Interviewer: Which surface of the target does this nanobody cover?

Designer: A patch of strands and flanking loops on a cyclophilin-like domain-containing protein from Pseudomonas, where hydrophobic side chains lie among charged and polar ones. All structures and binding outcomes here are computed predictions, not laboratory measurements.

Interviewer: The target sequence is: MNITIASIVKSTNNKILVEYSTPYGKSLSVFTGPPPKANQKLDVEINIDDEFIWGENLIPSTKNAPSISFDLGFTYITGELIAIEDDGCGALRIGDAIILISIEQKKIILPIFVDIIAKEISIHPTNI

The starting nanobody is: QVQLQESGGGLVQPGGSLRLSCAASGFTVNDYNMSWVRQAPGEGREWVSSILRGGNRTYYADSVKGRFTIARDNVKNTLYLLMDSLKSDDTAVYYCARYDFGGGWSISWGQGTQVTVSS

Here is the predicted structure of the unmutated complex.
Amino acid sequence: MNITIASIVKSTNNKILVEYSTPYGKSLSVFTGPPPKANQKLDVEINIDDEFIWGENLIPSTKNAPSISFDLGFTYITGELIAIEDDGCGALRIGDAIILISIEQKKIILPIFVDIIAKEISIHPTNI
Amino acid sequence: QVQLQESGGGLVQPGGSLRLSCAASGFTVNDYNMSWVRQAPGEGREWVSSILRGGNRTYYADSVKGRFTIARDNVKNTLYLLMDSLKSDDTAVYYCARYDFGGGWSISWGQGTQVTVSS
Repeated sequence: MNITIASIVKSTNNKILVEYSTPYGKSLSVFTGPPPKANQKLDVEINIDDEFIWGENLIPSTKNAPSISFDLGFTYITGELIAIEDDGCGALRIGDAIILISIEQKKIILPIFVDIIAKEISIHPTNI
Repeated sequence: QVQLQESGGGLVQPGGSLRLSCAASGFTVNDYNMSWVRQAPGEGREWVSSILRGGNRTYYADSVKGRFTIARDNVKNTLYLLMDSLKSDDTAVYYCARYDFGGGWSISWGQGTQVTVSS
């Protein structure tokens, strides 16, 4: 996913916290990699370590377009759930990006748009 | 009508405790993600704690971990914030917030309750 760094909010020994814009909205996340610069354009992979449970942090969406935002200490994502594997690995599509998530099994017809709330999210610059 | 009414704030000495309440009407608290947010004079909003819909996942800001506890009472339709070991830096107006997860992703706020930690 292509992003633009807006600002470095926090930089400590092991954590870089950045504000950034995406084609789908603005967000704030942990940045994993060499310290970025403000206004730097990057291609990133998004990692989400949250376990998603239907009705708790994951619901079917009434929207039909991707979005990402940050508020109240959480990242809010609307995306298209395109697959759920037998091992609980789900494929979430956000525009042209695919994010693998840990998701509770559910008997449901895919693809569908979902809304998720994530706390354990990081962005990683890609070299490929 | 969605309404959120905070109470339980006041003046307390450092090391003291308070319990904030947020009485909700017009919706069921357990069906929504609920948060406590605070604002100190001349500062922006600071997220404090959240409890997700369904009730089993709670989150805390690093500044309050181990001192504050978020809880809900589904019978009374009320959100709580139990605050222990209060510090002067906890002085703020505390707001209860509902995030409309299933709709337009809007936030409903209460009027706030003042917490003052001073010797």

Numbering runs sequentially along each chain, with no antibody scheme. Each round is compared with the baseline, the best design so far. What does F101P, in CDR3, do?

Designer: Predicted affinity decreases sharply. Phe101 rests against the target's Asn57, Ile59, Asp115, Ile116 and Ile117, whereas the proline variant has no reliable placement. Proline removes the aromatic ring and constrains the backbone, and either could matter.

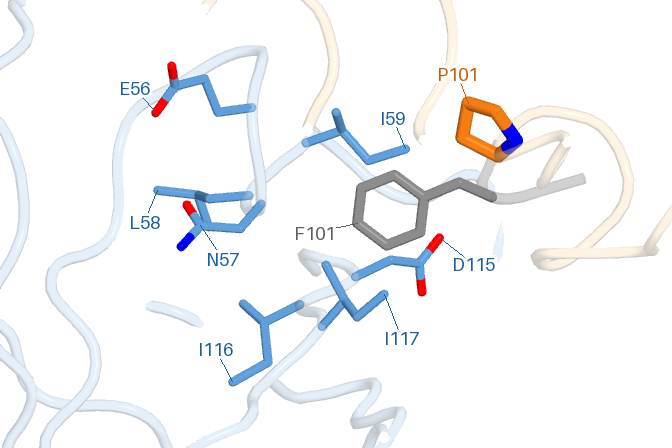
F101P near target Asn57, Ile59 and Ile117, with the old side chain gray, the new one orange and target residues blue. Throughout, dashed lines are the polar contacts of just the one model drawn; the text goes by what most predictions agree on, which may be fewer bonds.

Interviewer: What about R53H in CDR2 together with F101L?

Designer: Again, predicted affinity decreases greatly. Arg53 hydrogen-bonds to the backbone of target Gly55, but this variant cannot be placed with confidence. Leucine may fill the phenylalanine's site poorly, though the two replacements cannot be separated here.

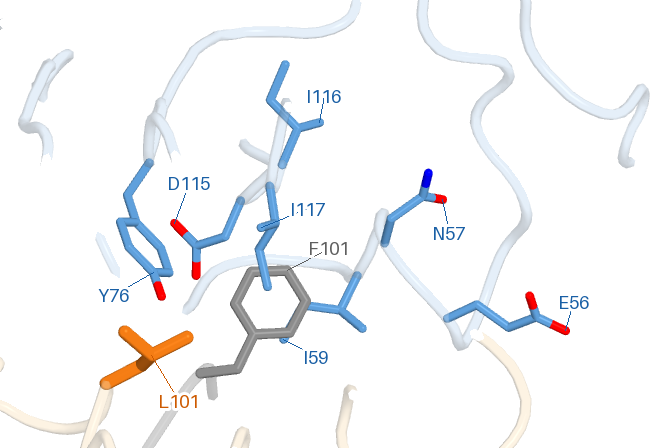
F101L beside target Asn57, Ile59 and Ile117.

Interviewer: And W105P in CDR3?

Designer: Predicted affinity increases, and this becomes the baseline. Trp105 lies against target Tyr76 and Asp115, while proline makes no lasting contact at this stage. The contacts don't explain the gain, though the loop may accommodate a smaller residue more easily.

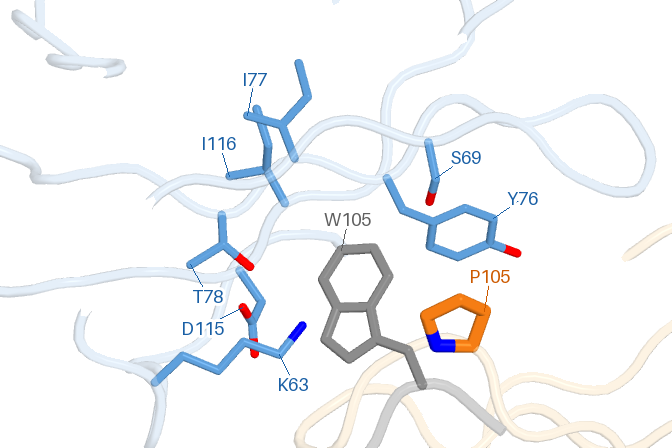
W105P with target Tyr76 and Asp115.

Interviewer: How does R57N in CDR2 fare?

Designer: It brings a large decrease in predicted affinity. Arg57 hydrogen-bonds to the backbone of target Glu51 and forms a salt bridge with target Glu56. With the shorter, neutral asparagine, the binding arrangement is too uncertain to say what happens locally.

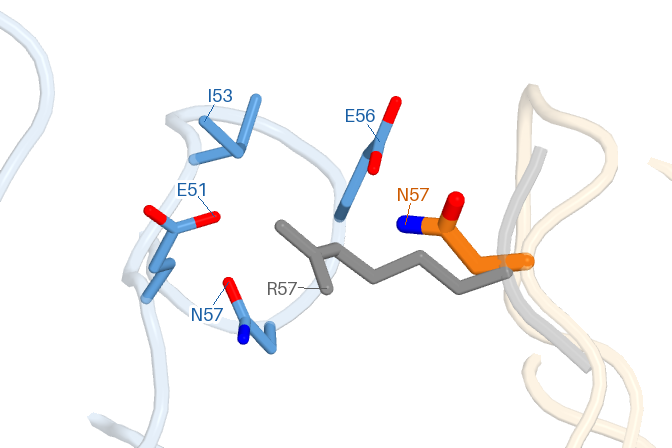
R57N, laid onto the earlier design's pose, near target Glu51 and Glu56.

Interviewer: Suppose N33V in CDR1 comes with G102S in CDR3?

Designer: Predicted affinity increases greatly, and both enter the baseline. Asn33 only grazes target Glu56 and Ile117, whereas valine settles against Ile117, a sensible hydrophobic pairing. Ser102, like the glycine, just brushes target Ile59 and Asp115. The binder's Tyr99 also shifts, trading packing against target Leu72 and Tyr76 for a hydrogen bond to the Leu72 backbone and contact with Phe74. Its Phe101 exchanges target Leu58 for Tyr76. Neither replacement can take the credit alone.

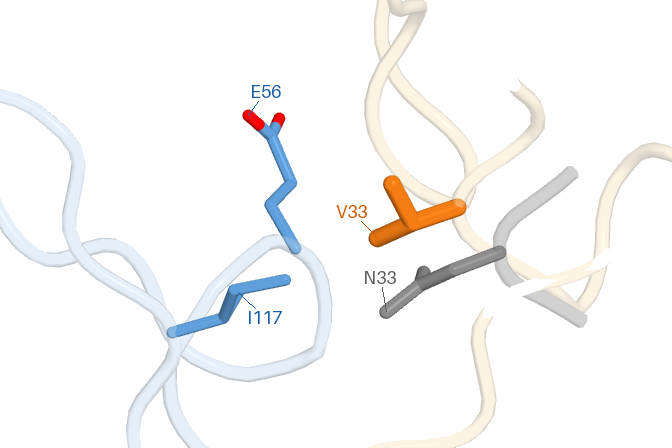
N33V beside target Glu56 and Ile117.

Interviewer: What happens with Y99I in CDR3?

Designer: There is an increase in predicted affinity, so Ile99 joins the baseline. It gives up tyrosine's hydrogen bond and contact with target Phe74 to nestle against target Leu72 and Tyr76. A compact, branched hydrophobe seems to fit better there. Meanwhile, the binder's Arg57 loses its salt bridge and leans on target Glu51.

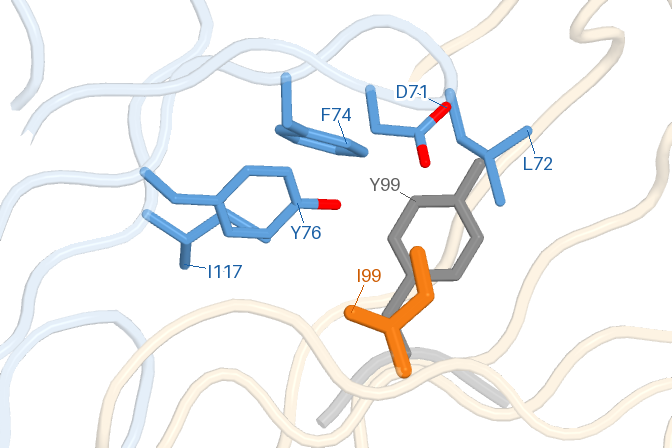
Y99I among target Leu72, Phe74 and Tyr76.

Interviewer: And S102N?

Designer: Predicted affinity is about the same, so the baseline stands. Asparagine meets target Ile59 more fully than serine and hydrogen-bonds to the backbone of target Thr62. The cost of stripping water from polar groups may offset that bond.

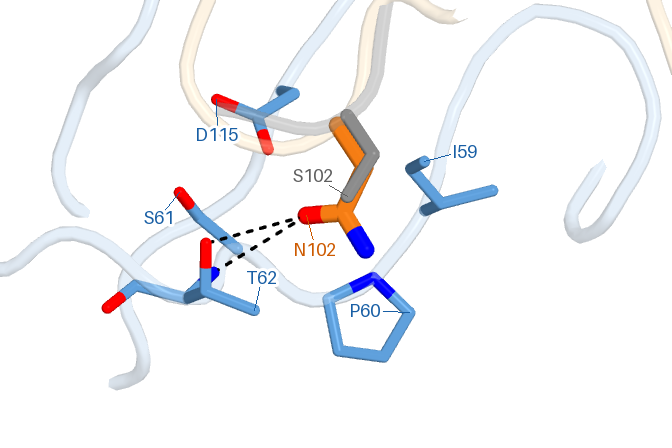
S102N near target Ile59 and Thr62.

Interviewer: What does R57K do?

Designer: It leaves predicted affinity essentially unchanged. Lysine keeps the positive charge but loses arginine's hold on target Glu51 and finds no stable partner. That hold appears dispensable in this baseline.

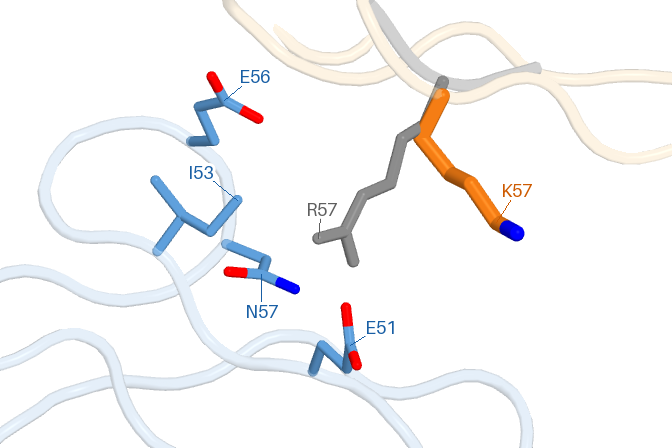
R57K with target Glu51 and Glu56.

Interviewer: And R57L, which removes the charge?

Designer: Predicted affinity again holds level, and Arg57 stays. Leucine only skims target Glu56 and Asn57, while the binder's Trp47, Leu52 and Asn56 gain contacts with target Phe74, Ile117 and Glu56, respectively. Charge seems unnecessary here. The earlier loss with asparagine could reflect that particular residue or the different baseline.

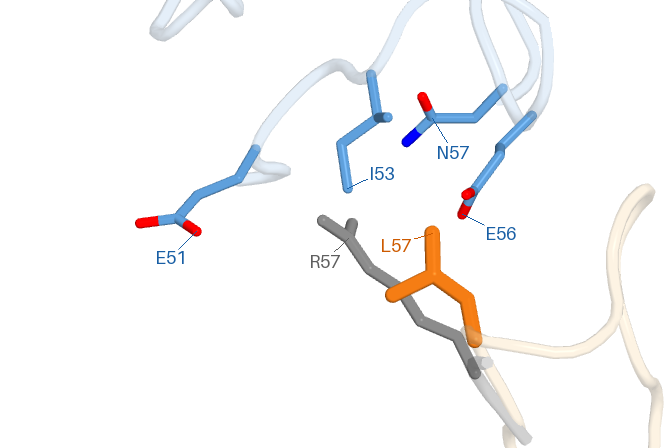
R57L near target Glu51, Glu56 and Asn57.

Interviewer: How about N56E, next door in CDR2?

Designer: No real change in predicted affinity follows. The binder's Asn56 hydrogen-bonds to the target's Glu56, and the new glutamate has no consistent contact. Like charges may keep apart, but the lost bond seems worth little.

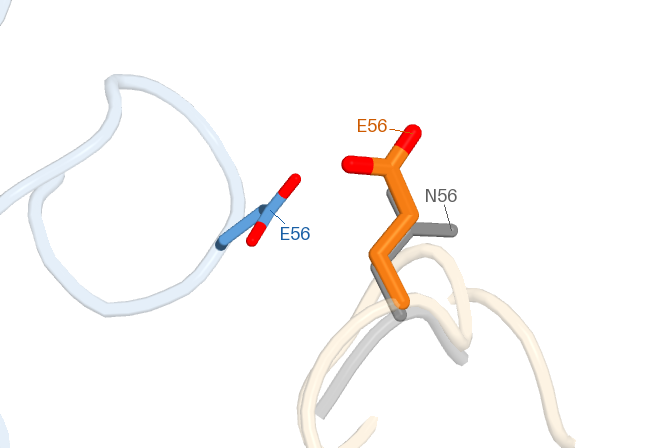
The binder's N56E with the target's Glu56.

Interviewer: What comes of pairing I99F with P105V?

Designer: Predicted affinity decreases. Phe99 keeps target Leu72 but swaps Tyr76 for Phe74. Val105 touches target Tyr76, as Pro105 does in this baseline. The binder's Gly103 also loses its backbone hydrogen bond to target Lys63, and its Ile107 leaves target Asp71 and Leu72. That suggests a shifted CDR3, which either replacement could cause.

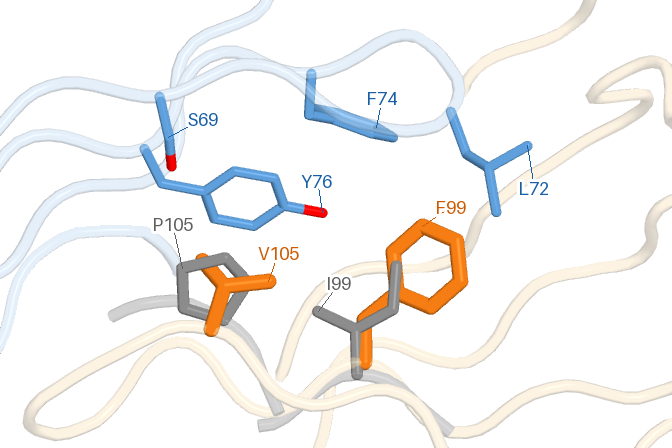
I99F and P105V with target Leu72, Phe74 and Tyr76.

Interviewer: And I99M alone?

Designer: This too decreases predicted affinity. Methionine retains target Leu72 but meets Phe74 instead of Tyr76, as phenylalanine does. Being hydrophobic is apparently not enough, and isoleucine's shape may better span the target's Leu72 and Tyr76.

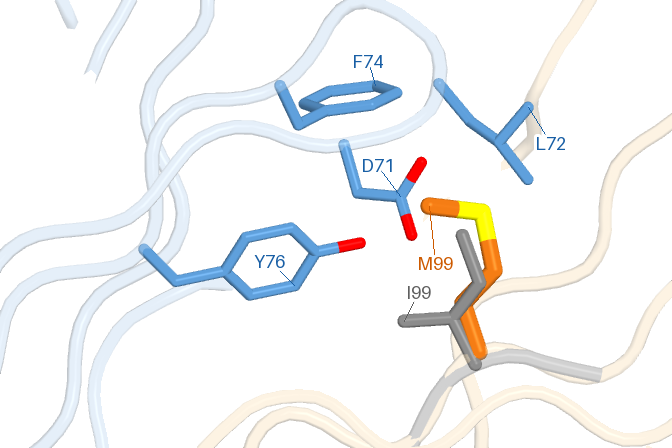
I99M among target Leu72, Phe74 and Tyr76.

Interviewer: What about S102M?

Designer: Predicted affinity hardly moves. Methionine lies along target Ile59 and Thr62, where serine has little reach. As with asparagine, extra contact from this position brings no evident benefit.

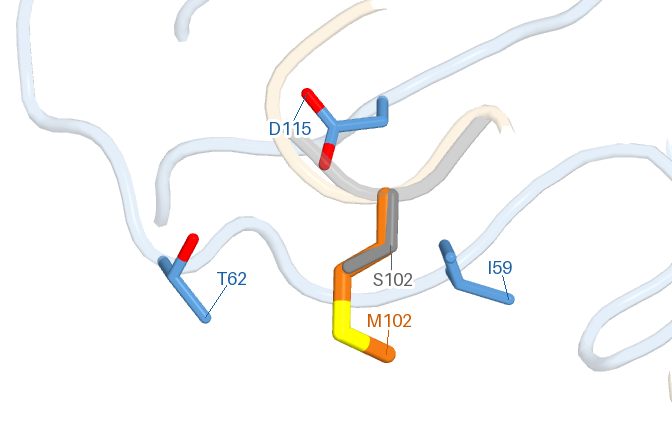
S102M beside target Ile59, Thr62 and Asp115.

Interviewer: How does P105L compare?

Designer: It roughly matches the baseline in predicted affinity. Leucine keeps proline's contact with target Tyr76 and adds target Asp71, which the binder's Ile107 releases. This may be an even trade.

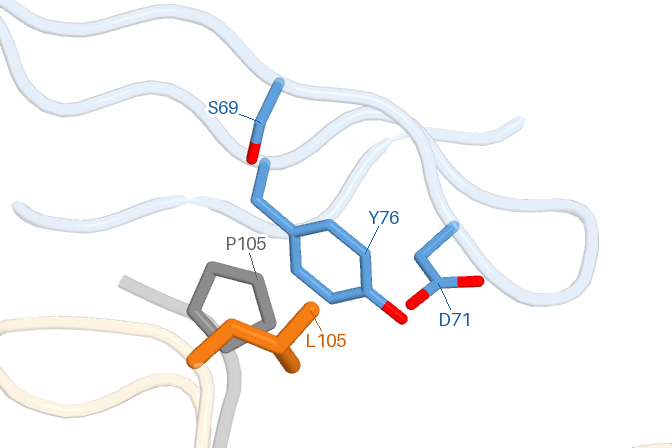
P105L near target Asp71 and Tyr76.

Interviewer: And V33Y with R57S?

Designer: Predicted affinity decreases steeply. Tyr33 extends beyond valine's partner, target Ile117, to target Asn57 and Phe74. Ser57 lets go of target Glu51, and the binder's Asn56 loses its bond to target Glu56. Since position 57 tolerates lysine and leucine, crowding by tyrosine is plausible, but serine is short and polar like asparagine and could contribute.

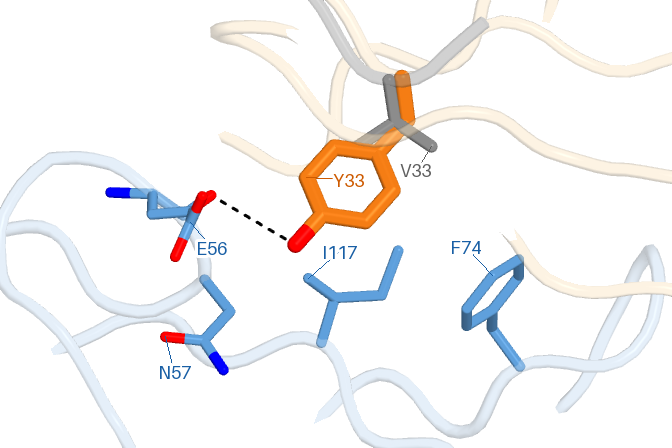
V33Y with target Asn57, Phe74 and Ile117.

Interviewer: What does P105I give?

Designer: Much the same predicted affinity, so proline stays. Isoleucine also rests on target Tyr76, while the binder's Ile107 loses target Asp71 and its Trp47 gains target Phe74. Together with leucine, this suggests proline's rigidity is not essential.

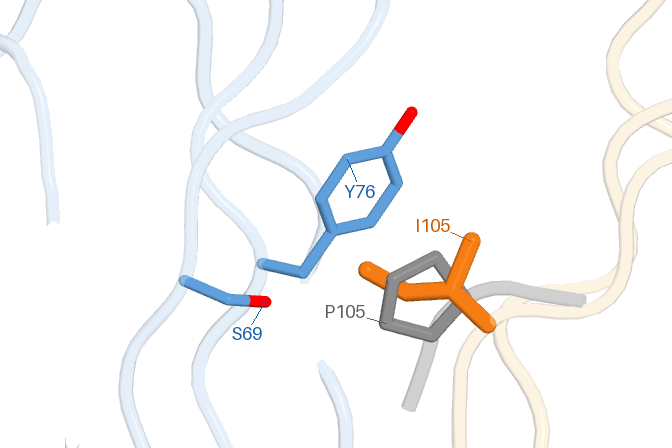
P105I beside target Ser69 and Tyr76.

Interviewer: And R53H by itself?

Designer: A decrease in predicted affinity results. Histidine keeps arginine's hydrogen bond to the target's Gly55 backbone and its packing against Gly55 and Glu56, so the contacts don't account for it. Perhaps arginine's positive charge suits this acidic loop better than a mostly neutral histidine.

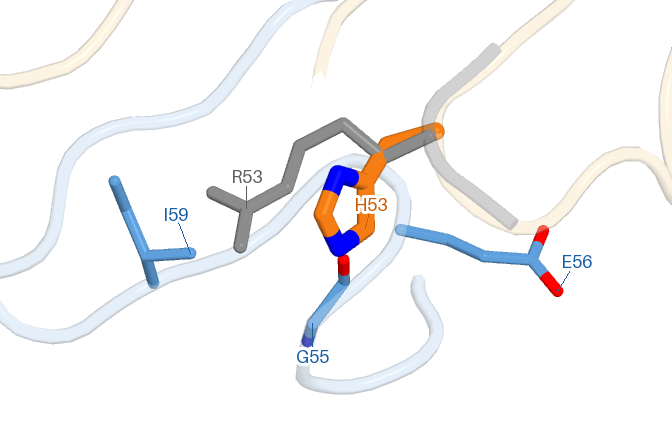
R53H near target Gly55 and Glu56.

Interviewer: What about Y59V in CDR2 with F101N?

Designer: Predicted affinity decreases by a wide margin. Tyr59 covers target Phe74 and Lys119, and Phe101 covers the patch around target Ile59 and Ile117. Without both rings, no dependable binding arrangement emerges. Lost hydrophobic surface is a likely cause, though each replacement's share is unknown.

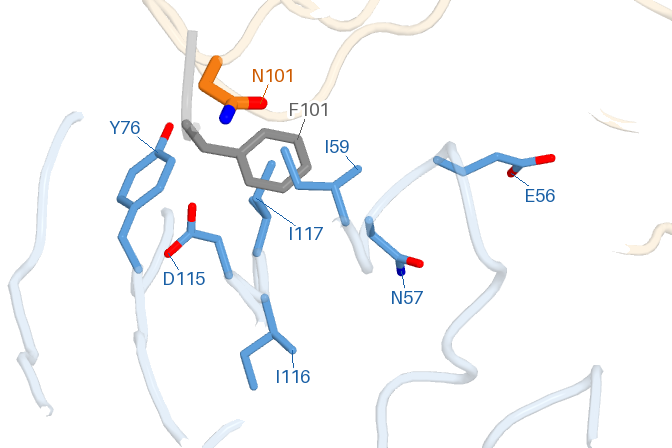
F101N among target Ile59, Tyr76 and Ile117.

Interviewer: Which design ranks highest overall?

Designer: The baseline from round six, carrying N33V, Y99I, G102S and W105P. Its predicted affinity is far above the starting design's, and its interface is modelled with confidence.

Its sequence is: QVQLQESGGGLVQPGGSLRLSCAASGFTVNDYVMSWVRQAPGEGREWVSSILRGGNRTYYADSVKGRFTIARDNVKNTLYLLMDSLKSDDTAVYYCARIDFSGGPSISWGQGTQVTVSS

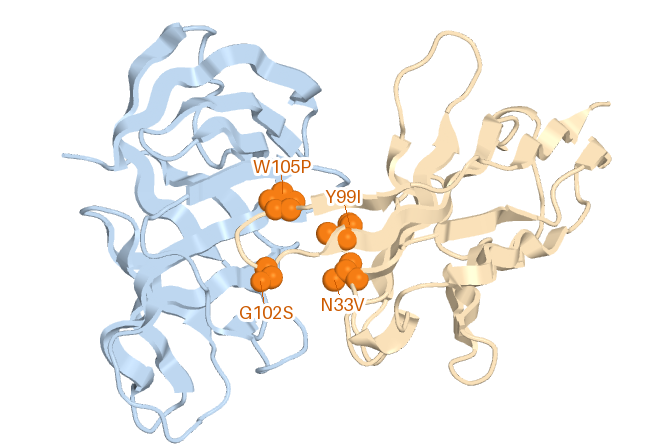
The whole final complex, with the target pale blue, the binder pale orange and side chains that differ from the start as orange spheres.

Interviewer: So what does this target want from a binder?

Designer: The predictions favor a closely fitted hydrophobic center: Phe101 over target Ile59 and Ile117, Ile99 against target Leu72 and Tyr76, and Val33 on target Ile117, though valine's benefit is seen only alongside Ser102. The framework's Val37, Trp47 and Trp109 surround target Leu72, while the binder's Ser50, Leu52 and Tyr59 cover target Phe74, although none of these is tested alone. Beside the target's acidic loop, arginine is preferred to histidine at binder position 53.

Binder position 105 accepts proline, leucine or isoleucine, and the alternatives tried at 56 and to Ser102 make little difference. Position 57 tolerates lysine or leucine, but short polar residues there warrant caution. The predictions argue against tryptophan at 105, tyrosine or methionine at 99, and possibly a bulky ring at 33. Above all, they favor keeping Phe101, since every variant lacking it suffers a large decrease in predicted affinity.